The target was a DUF3024 domain-containing protein from Gammaproteobacteria.

Target sequence: MSQYTFPVTPQLNAISEFLSEAHARIQQNFTTINPVVGINQQMRASGIPADVITIDCLTSNRRILIILHDSTPDVARYQFGKRDRDPEKAYREIALNALTADQLYQWMGEYFSE

Starting nanobody sequence: QVQLVESGGGSVQPGGSLRLSCVVSGYGFYTILLGWFRQVPGKGLEWVSGILGDGSSTYYADSVKGRFTISQDNAKNTVYLQMNSLKPEDTAMYYCAAFVLIRSRFVFRDYWGKGTQVTVSS

The predicted pose of the binder on its target:
Amino acid sequence: MSQYTFPVTPQLNAISEFLSEAHARIQQNFTTINPVVGINQQMRASGIPADVITIDCLTSNRRILIILHDSTPDVARYQFGKRDRDPEKAYREIALNALTADQLYQWMGEYFSE
Amino acid sequence: QVQLVESGGGSVQPGGSLRLSCVVSGYGFYTILLGWFRQVPGKGLEWVSGILGDGSSTYYADSVKGRFTISQDNAKNTVYLQMNSLKPEDTAMYYCAAFVLIRSRFVFRDYWGKGTQVTVSS
């Protein structure tokens, strides 16, 4: 159900480019981690000015969920969790300019390797 | 499987206040974001305010910023919209909406209440 039917915000575009780089690096350096990235714009279709990014690891059944809300364009909210249950931790915040390809690579390598 | 029921609407004079409530019920879901929308007759839905499901962040449309406050019960069953300094242009049908993750199918869904009327008139 992840389709790009709405314009991509600058925040979503930047994170998507970093995700592509981080994903490629994960595939080069890890043999058992093959993350799947999903972009969900269902909130935007309903008029909510936000997008959700999911990064799923099928082998560890883990998920990183990121919320980008237009009213707070300088930050992202995120949770580390599992694909088949509620997240166990509250949302955390990270400055958008700190959510680089290196940061995303580190998140995926560390959280999905466990 | 998810139901939203709004209450607290009514008539008030300009400058008055109202507090809307939205009770969320059901099972098998995880709430990502809750919010309020409004619709003036003859116009489209307008997003008003939102809150993350854990209550950690709130969001407001520019037209209500500083006048409206969204909040959530610690049990996460009820979301409130405190509306202060009401203006005639705030007159609308107000809808509660939830964007959720359905556990059994692992998909995202949005659910809507039936709405509660707010009328601000002199």
């Amino acid at each position: 159900m992840s389709q790009y039917t709405f314009p991509v915000t600058p925040q979503l575009n930047a994170i998507s480019e970093f995700l592509s780089e981080a994903h490629a690096r994960i595939q080069q350096n890890f043999t058992t981690i093959n993350p799947v990235v999903g972009i969900n714009q269902q909130m935007r279709a309903s008029g909510i000015p936000a997008d959700v990014i999911t990064i799923d690891c099928l082998t560890s059944n883990r998920r990183i969920l990121i919320i980008l809300h237009d009213s707070t364009p300088d930050v992202a909210r995120y949770q580390f969790g599992k694909r088949d249950r509620d997240p166990e931790k509250a949302y955390r915040e990270i400055a958008l300019n700190a959510l680089t390809a290196d940061q995303l690579y580190q998140w995926m390598g560390e959280y999905f390797s466990e | 499987q998810v139901q939203l029921v709004e209450s607290g609407g009514g008539s008030v004079q300009p400058g008055g206040s109202l507090r809307l409530s939205c009770v969320v019920s059901g099972y098998g879901f995880y709430t990502i974001l809750l919010g309020w929308f409004r619709q003036v007759p003859g116009k489209g839905l307008e997003w008003v305010s939102g809150i993350l499901g854990d209550g950690s962040s709130t969001y407001y449309a520019d037209s209500v910023k500083g006048r409206f406050t969204i909040s959530q019960d610690n049990a996460k069953n009820t979301v409130y919209l405190q509306m202060n300094s009401l203006k005639p242009e705030d007159t609308a049908m107000y809808y509660c909406a939830a964007f959720v993750l359905i556990r059994s199918r692992f998909v995202f869904r949005d659910y809507w209440g039936k709405g509660t009327q707010v009328t601000v008139s002199s």

All structures and binding effects described here were computed, not measured.

## Design 1

Binder mutations L33I, Y59Q and F108T replaced residues that lay against target M43, H69/T72 and N40/T54, respectively. Introducing them lowered predicted affinity relative to the starting design, the initial incumbent. No reliable pose emerged; losing two aromatic rings may have contributed.

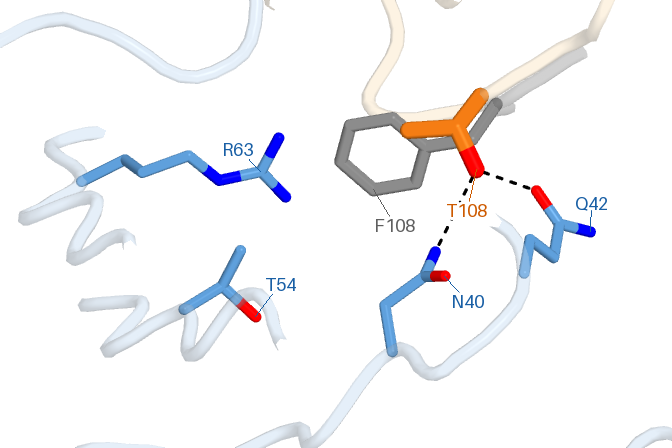
F108T near target N40, Q42, T54 and R63, with the old side chain gray, the new one orange and target residues blue. Here and below, any dashes link polar atoms that lie close in one sampled model; the description keeps to bonds found in a majority of the models.

## Design 2

F106Y, V107D and R109G altered CDR3, where F106 contacted target R63, R83 and D84 and the other two lacked steady partners. Together they were predicted to be neutral for binding. Y106 retained R83 and D84 but lost R63, D107 stayed unengaged, and G109 grazed Q42. The backbone hydrogen bond from binder F108 to target Q42 disappeared, suggesting it was dispensable here.

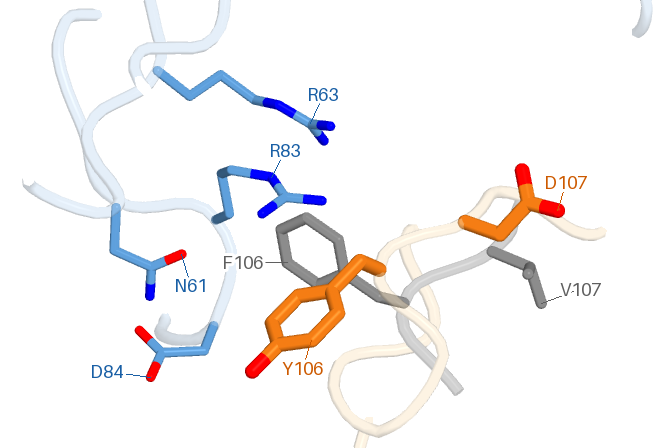
F106Y and V107D with target N61, R63, R83 and D84.

## Design 3

I32P changed a CDR1 residue that brushed target L65, I67 and Y91, while R103W removed a CDR3 salt bridge to target D86. With both adopted, the binder was expected to bind more loosely. Its placement was uncertain. Tryptophan cannot pair charges with D86, and proline may have distorted CDR1.

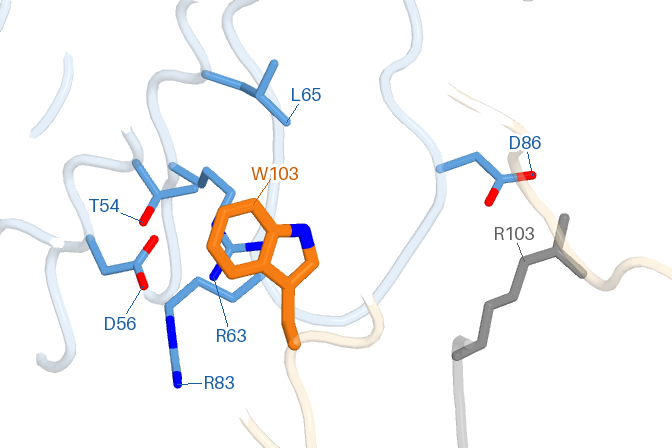
R103W, overlaid on the earlier pose, near target R63, R83 and D86.

## Design 4

Y59W enlarged a CDR2 ring resting on target H69 and T72. The predictions indicated no real change in binding. W59 kept both contacts, reached S71 and hydrogen-bonded to T72, while binder F37 lost target S46. The site apparently accepted a larger aromatic without rewarding it.

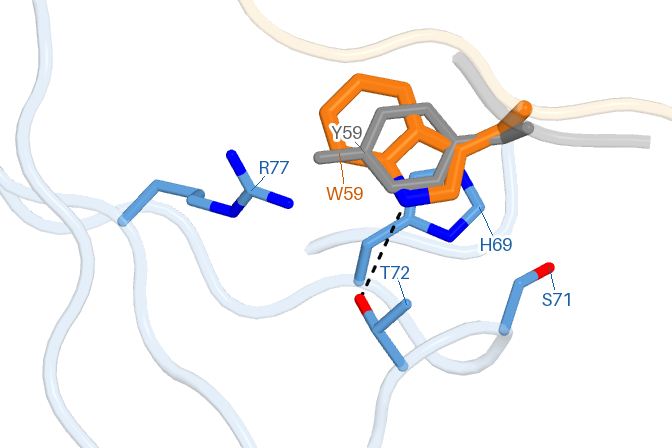
Y59W with target H69, S71, T72 and R77.

## Design 5

L52N, L101D and F108H replaced hydrophobic binder residues: L52 packed against target R77 and Y91, L101 grazed R63, and F108 met N40, Q42 and T54. This variant was predicted to bind less tightly than the incumbent. No dependable complex was obtained, possibly because polar groups are costly to bury.

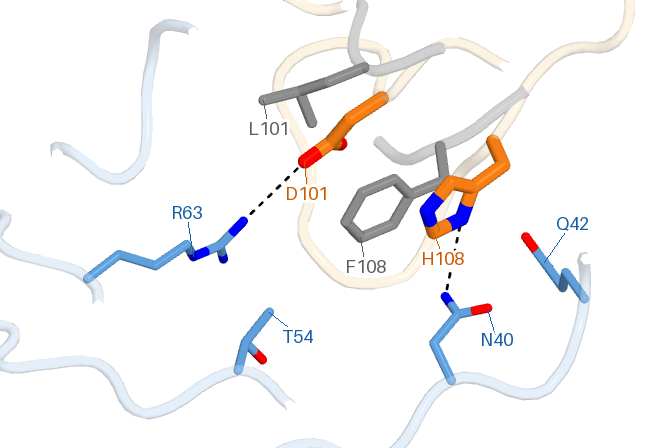
F108H and L101D with target N40, Q42, T54 and R63.

## Design 6

S57H changed a CDR2 serine in marginal contact with target R77. Introducing it left predicted affinity about the same. H57 packed against and hydrogen-bonded to R77, and binder R103 and D110 gained contacts with target D86 and Q42, respectively. Why these additions brought no benefit was unclear.

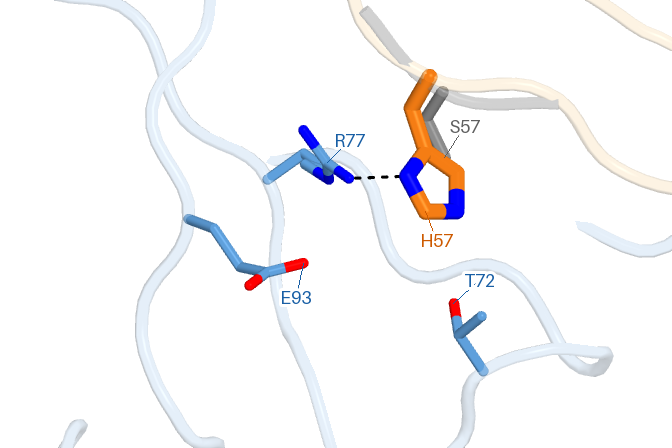
S57H with target T72, R77 and E93.

## Design 7

Y59V removed the binder ring that covered target H69 and T72. Applied alone, it was predicted to be detrimental to binding. The binder could not be placed with confidence. Since tryptophan had been tolerated, valine was probably too short to supply the broad surface this patch favored.

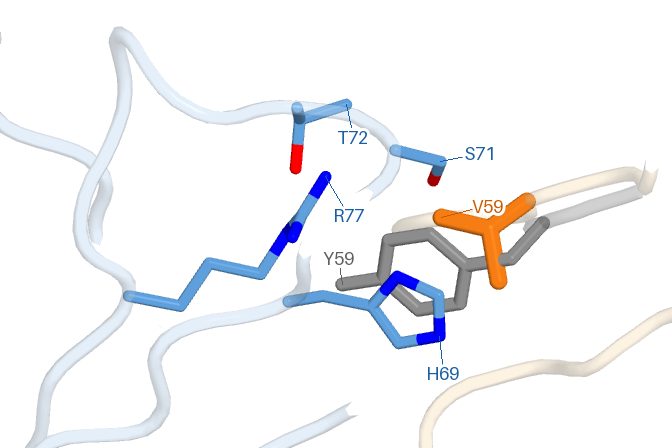
Y59V with target H69, S71, T72 and R77.

## Design 8

Y59R and F99S replaced the binder rings contacting target H69/T72 and, from CDR3, the helical residues Q42/M43. With both adopted, modelled binding was far looser. No credible pose remained. Serine would leave M43 less covered, and arginine would bring positive charge near target R77, but the two effects could not be separated.

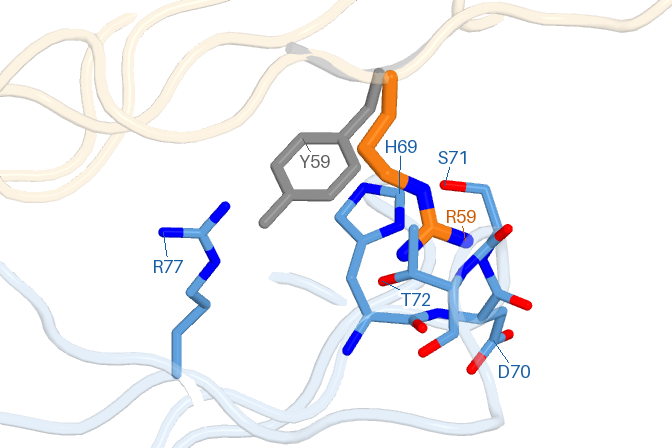
Y59R, overlaid on the earlier pose, near target H69, T72 and R77.

## Design 9

D54K changed a CDR2 aspartate that contacted target A90 and Y91 and hydrogen-bonded to the Y91 backbone; F99T removed the ring against Q42 and M43. The pair amounted to a predicted loss for binding. The pose was unresolved, and either charge reversal or reduced packing could have been responsible.

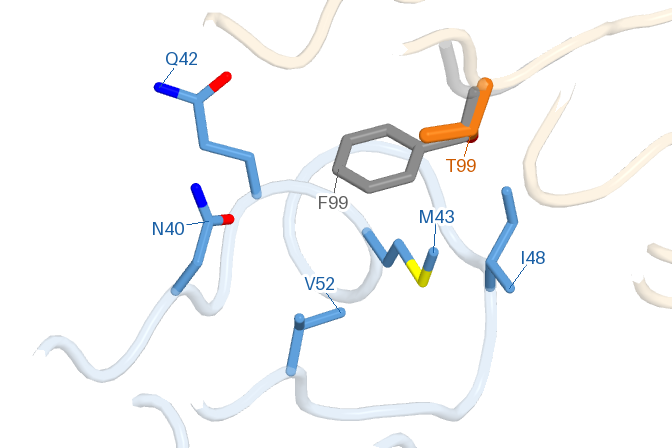
F99T with target Q42, M43, I48 and V52.

## Design 10

F99L placed an aliphatic side chain where the binder's phenylalanine met target Q42 and M43. The variant was computed to bind less tightly than the incumbent. It yielded no trustworthy pose. Hydrophobicity alone thus seemed insufficient, and the ring's size or flatness probably mattered, consistent with the serine and threonine variants.

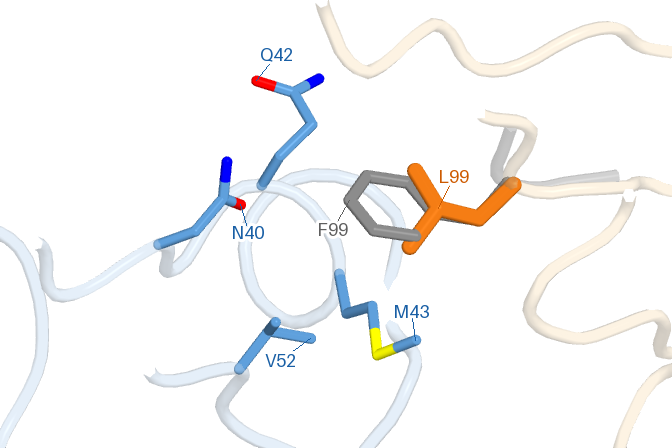
F99L with target N40, Q42, M43 and V52.

## Design 11

Y30I replaced a CDR1 tyrosine that hydrogen-bonded to target Q79 and lay on D86 and P87; S57E changed the serine grazing R77. Introducing them reduced predicted affinity. The binding geometry was uncertain. Isoleucine lacks both ring and hydroxyl, a plausible cost that any pairing of glutamate with R77 did not offset.

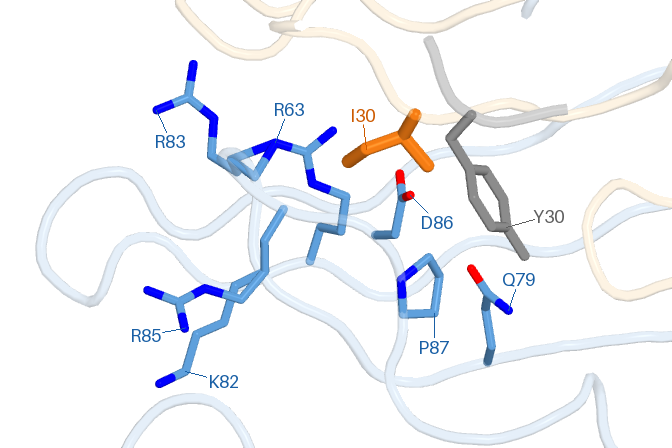
Y30I with target Q79, R85, D86 and P87.

## Design 12

D54V, F106Q and F108K altered binder residues contacting target A90/Y91, R63/R83/D84 and N40/Q42/T54, respectively. The combination was predicted to impair binding. No convincing complex emerged. Valine cannot reproduce aspartate's side-chain hydrogen bonding, and CDR3 lost two hydrophobic rings, so several causes were possible.

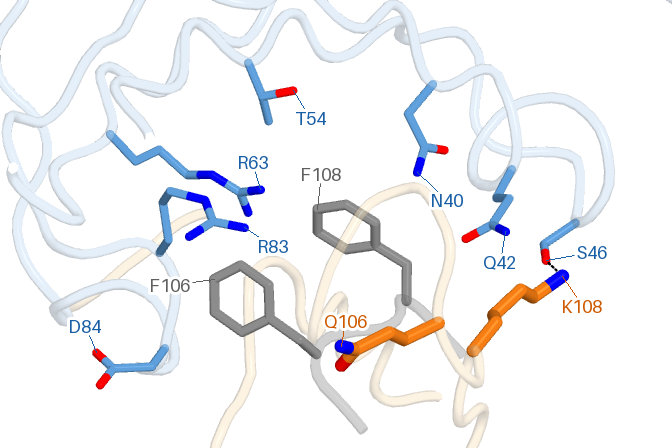
F108K and F106Q with target N40, Q42, T54, R63, R83 and D84.

## Design 13

S56W, Y59T and R103N changed a CDR2 serine whose backbone bonded to target R77, the ring on H69 and T72, and the salt-bridge partner of D86. Once they were adopted, predicted binding loosened. No pose was well supported. Threonine resembles the unfavorable valine at position 59, though the lost charge or added bulk may also have mattered.

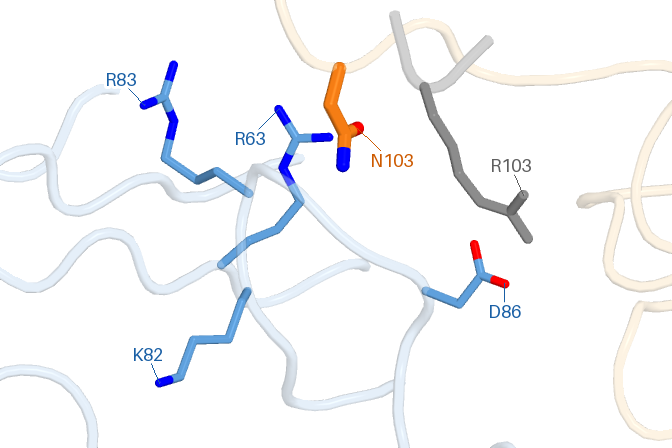
R103N, overlaid on the earlier pose, near target K82, R83 and D86.

## Design 14

I32V, D54G and S56A shortened binder residues adjoining target L65/I67/Y91, A90/Y91 and R77, respectively. The calculations indicated a loss for binding. The complex was poorly defined. Like the other designs that replaced binder D54, this one may have lost its hold on Y91, but that mutation was never tested alone.

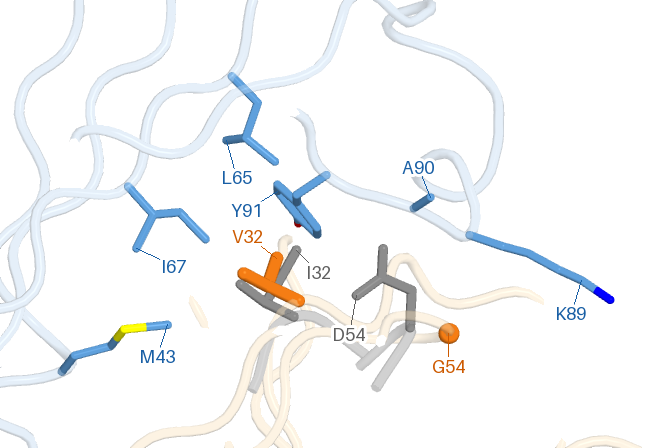
I32V and D54G with target L65, I67, A90 and Y91.

## Design 15

L33Y enlarged a CDR1 residue that packed against target M43. This variant was predicted to bind more tightly than the incumbent, and replaced it. Y33 kept M43, extended to I48 and H69, and hydrogen-bonded to H69. The longer aromatic probably filled space that leucine had left open.

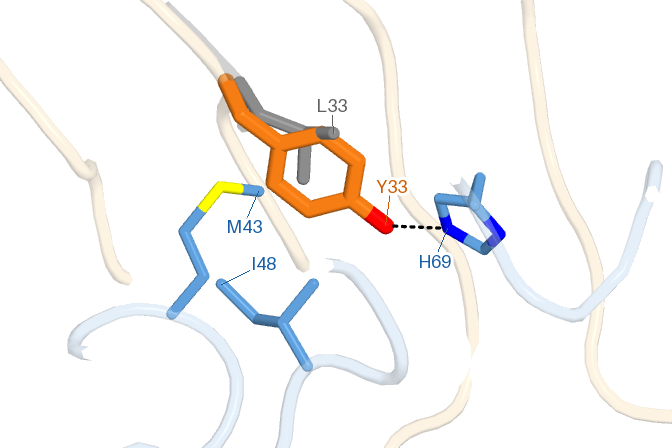
L33Y with target M43, I48 and H69.

## Design 16

R103K changed a CDR3 residue that, in the new incumbent, lay against target D84 and R85 and formed a salt bridge with D86. Introducing it raised predicted affinity, and it was carried forward with L33Y. K103 made the same contacts, so they did not explain the gain. Positive charge appeared to suit this loop, as the tryptophan and asparagine variants had also suggested.

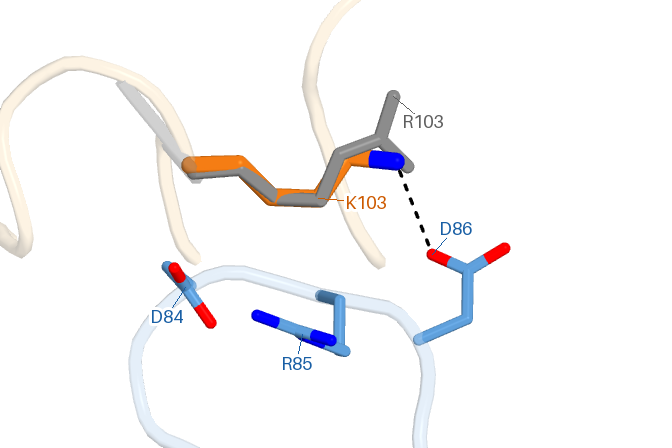
R103K with target D84, R85 and D86.

## Design 17

S56T, S57A and R109S altered a binder serine hydrogen-bonded to target R77, its neighbor packed against R77, and an arginine grazing Q42. The set was predicted to benefit binding and joined the incumbent. T56 gave up the hydrogen bond and brushed A90 and Y91, A57 stayed on R77, and S109 still grazed Q42. Binder D54 lost target A90. These contacts offered no clear explanation, and no single mutation could be credited.

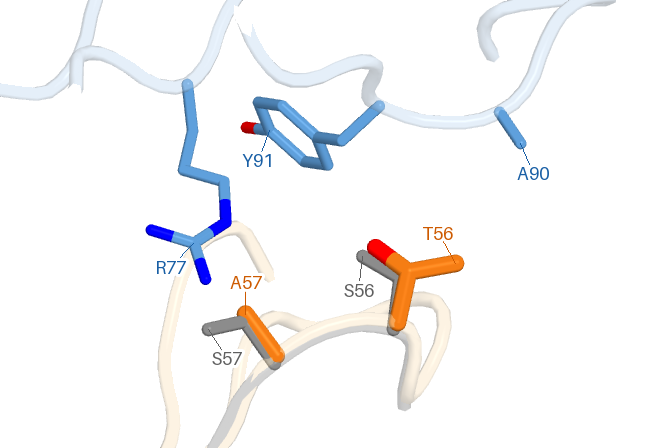
S56T and S57A with target R77, A90 and Y91.

## Design 18

L101I and F108L changed CDR3, where L101 lightly touched target R63 and R83, and F108 contacted T54 and L65 and bonded to Q42 through its backbone. With both adopted, the binder was expected to bind more tightly, and it became the incumbent. I101 additionally brushed L65, while L108 packed on N40 and Q42 without the hydrogen bond.

Binder Y30 gained target R85, and I32 gained packing on L65 and a backbone hydrogen bond to Y91. Binder Y33 lost target H69, and F37 lost G47. The pair may have let CDR1 settle more favorably, although neither mutation was isolated.

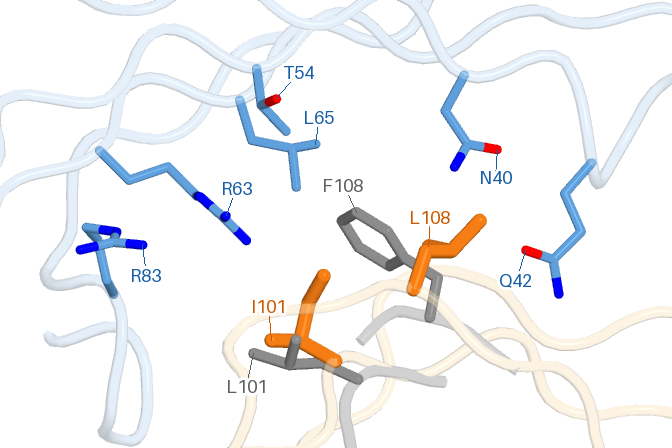
F108L and L101I with target N40, Q42, T54, R63, L65 and R83.

## Design 19

Y59Q and L108Y replaced the binder residues resting on target H69 and on N40/Q42, respectively. Together they produced a large predicted loss for binding and were not retained. Q59 still touched H69, while Y108 kept N40 but exchanged Q42 for V52. Removing the ring at 59 fitted earlier losses, though a bulkier, more polar residue at 108 may also have contributed.

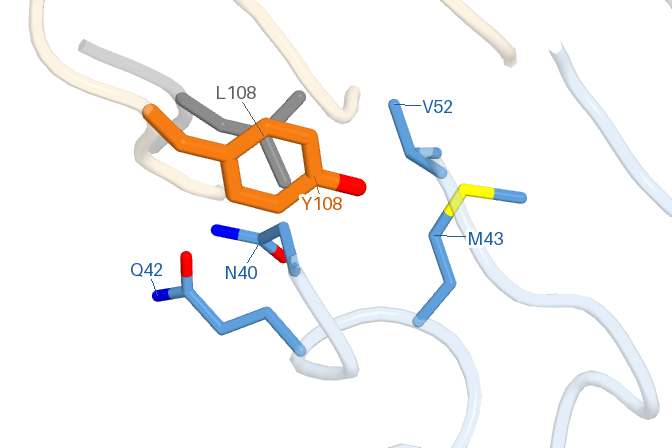
L108Y with target N40, Q42, M43 and V52.

## Final design and target preferences

Design 18 was the best overall, combining L33Y, S56T, S57A, L101I, R103K, F108L and R109S. It had a confidently modelled interface and was predicted to bind far better than the starting design.

Final sequence: QVQLVESGGGSVQPGGSLRLSCVVSGYGFYTIYLGWFRQVPGKGLEWVSGILGDGTATYYADSVKGRFTISQDNAKNTVYLQMNSLKPEDTAMYYCAAFVIIKSRFVLSDYWGKGTQVTVSS

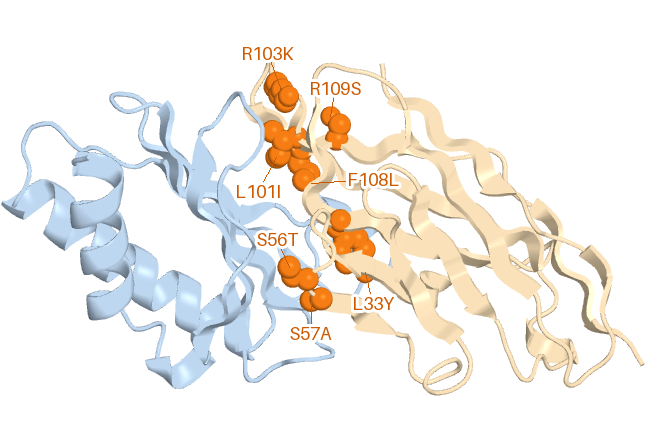
The final complex, with the target pale blue, the binder pale orange and side chains differing from the start as orange spheres.

The predictions favored aromatic coverage of the target surface around M43, I48 and H69. Binder Y33 and F99 covered M43 and I48, Y59 lay on H69, and the unmutated framework residues F37, W47 and W112 added packing across S46, I48, P49 and H69. Single mutations supported tyrosine over leucine at 33, phenylalanine over leucine at 99, and tyrosine or tryptophan over valine at 59.

Along the target loop from R83 to P87, the predictions favored a positive charge at binder position 103 to pair with D86, preferably lysine, alongside the rings of Y30 and F106. Binder I32, L52 and D54 held target Y91, with D54 hydrogen-bonding to its backbone. Aliphatic residues suited binder positions 101 and 108, while 57, 107 and 109 appeared more permissive.

The changes to avoid were non-aromatic residues at 59 or 99 and, on the weaker evidence of combined mutations, loss of the charge at 103, replacement of Y30 or D54, and polar residues at 52, 101 or 108. Extra hydrogen bonds alone did not reliably improve predicted binding.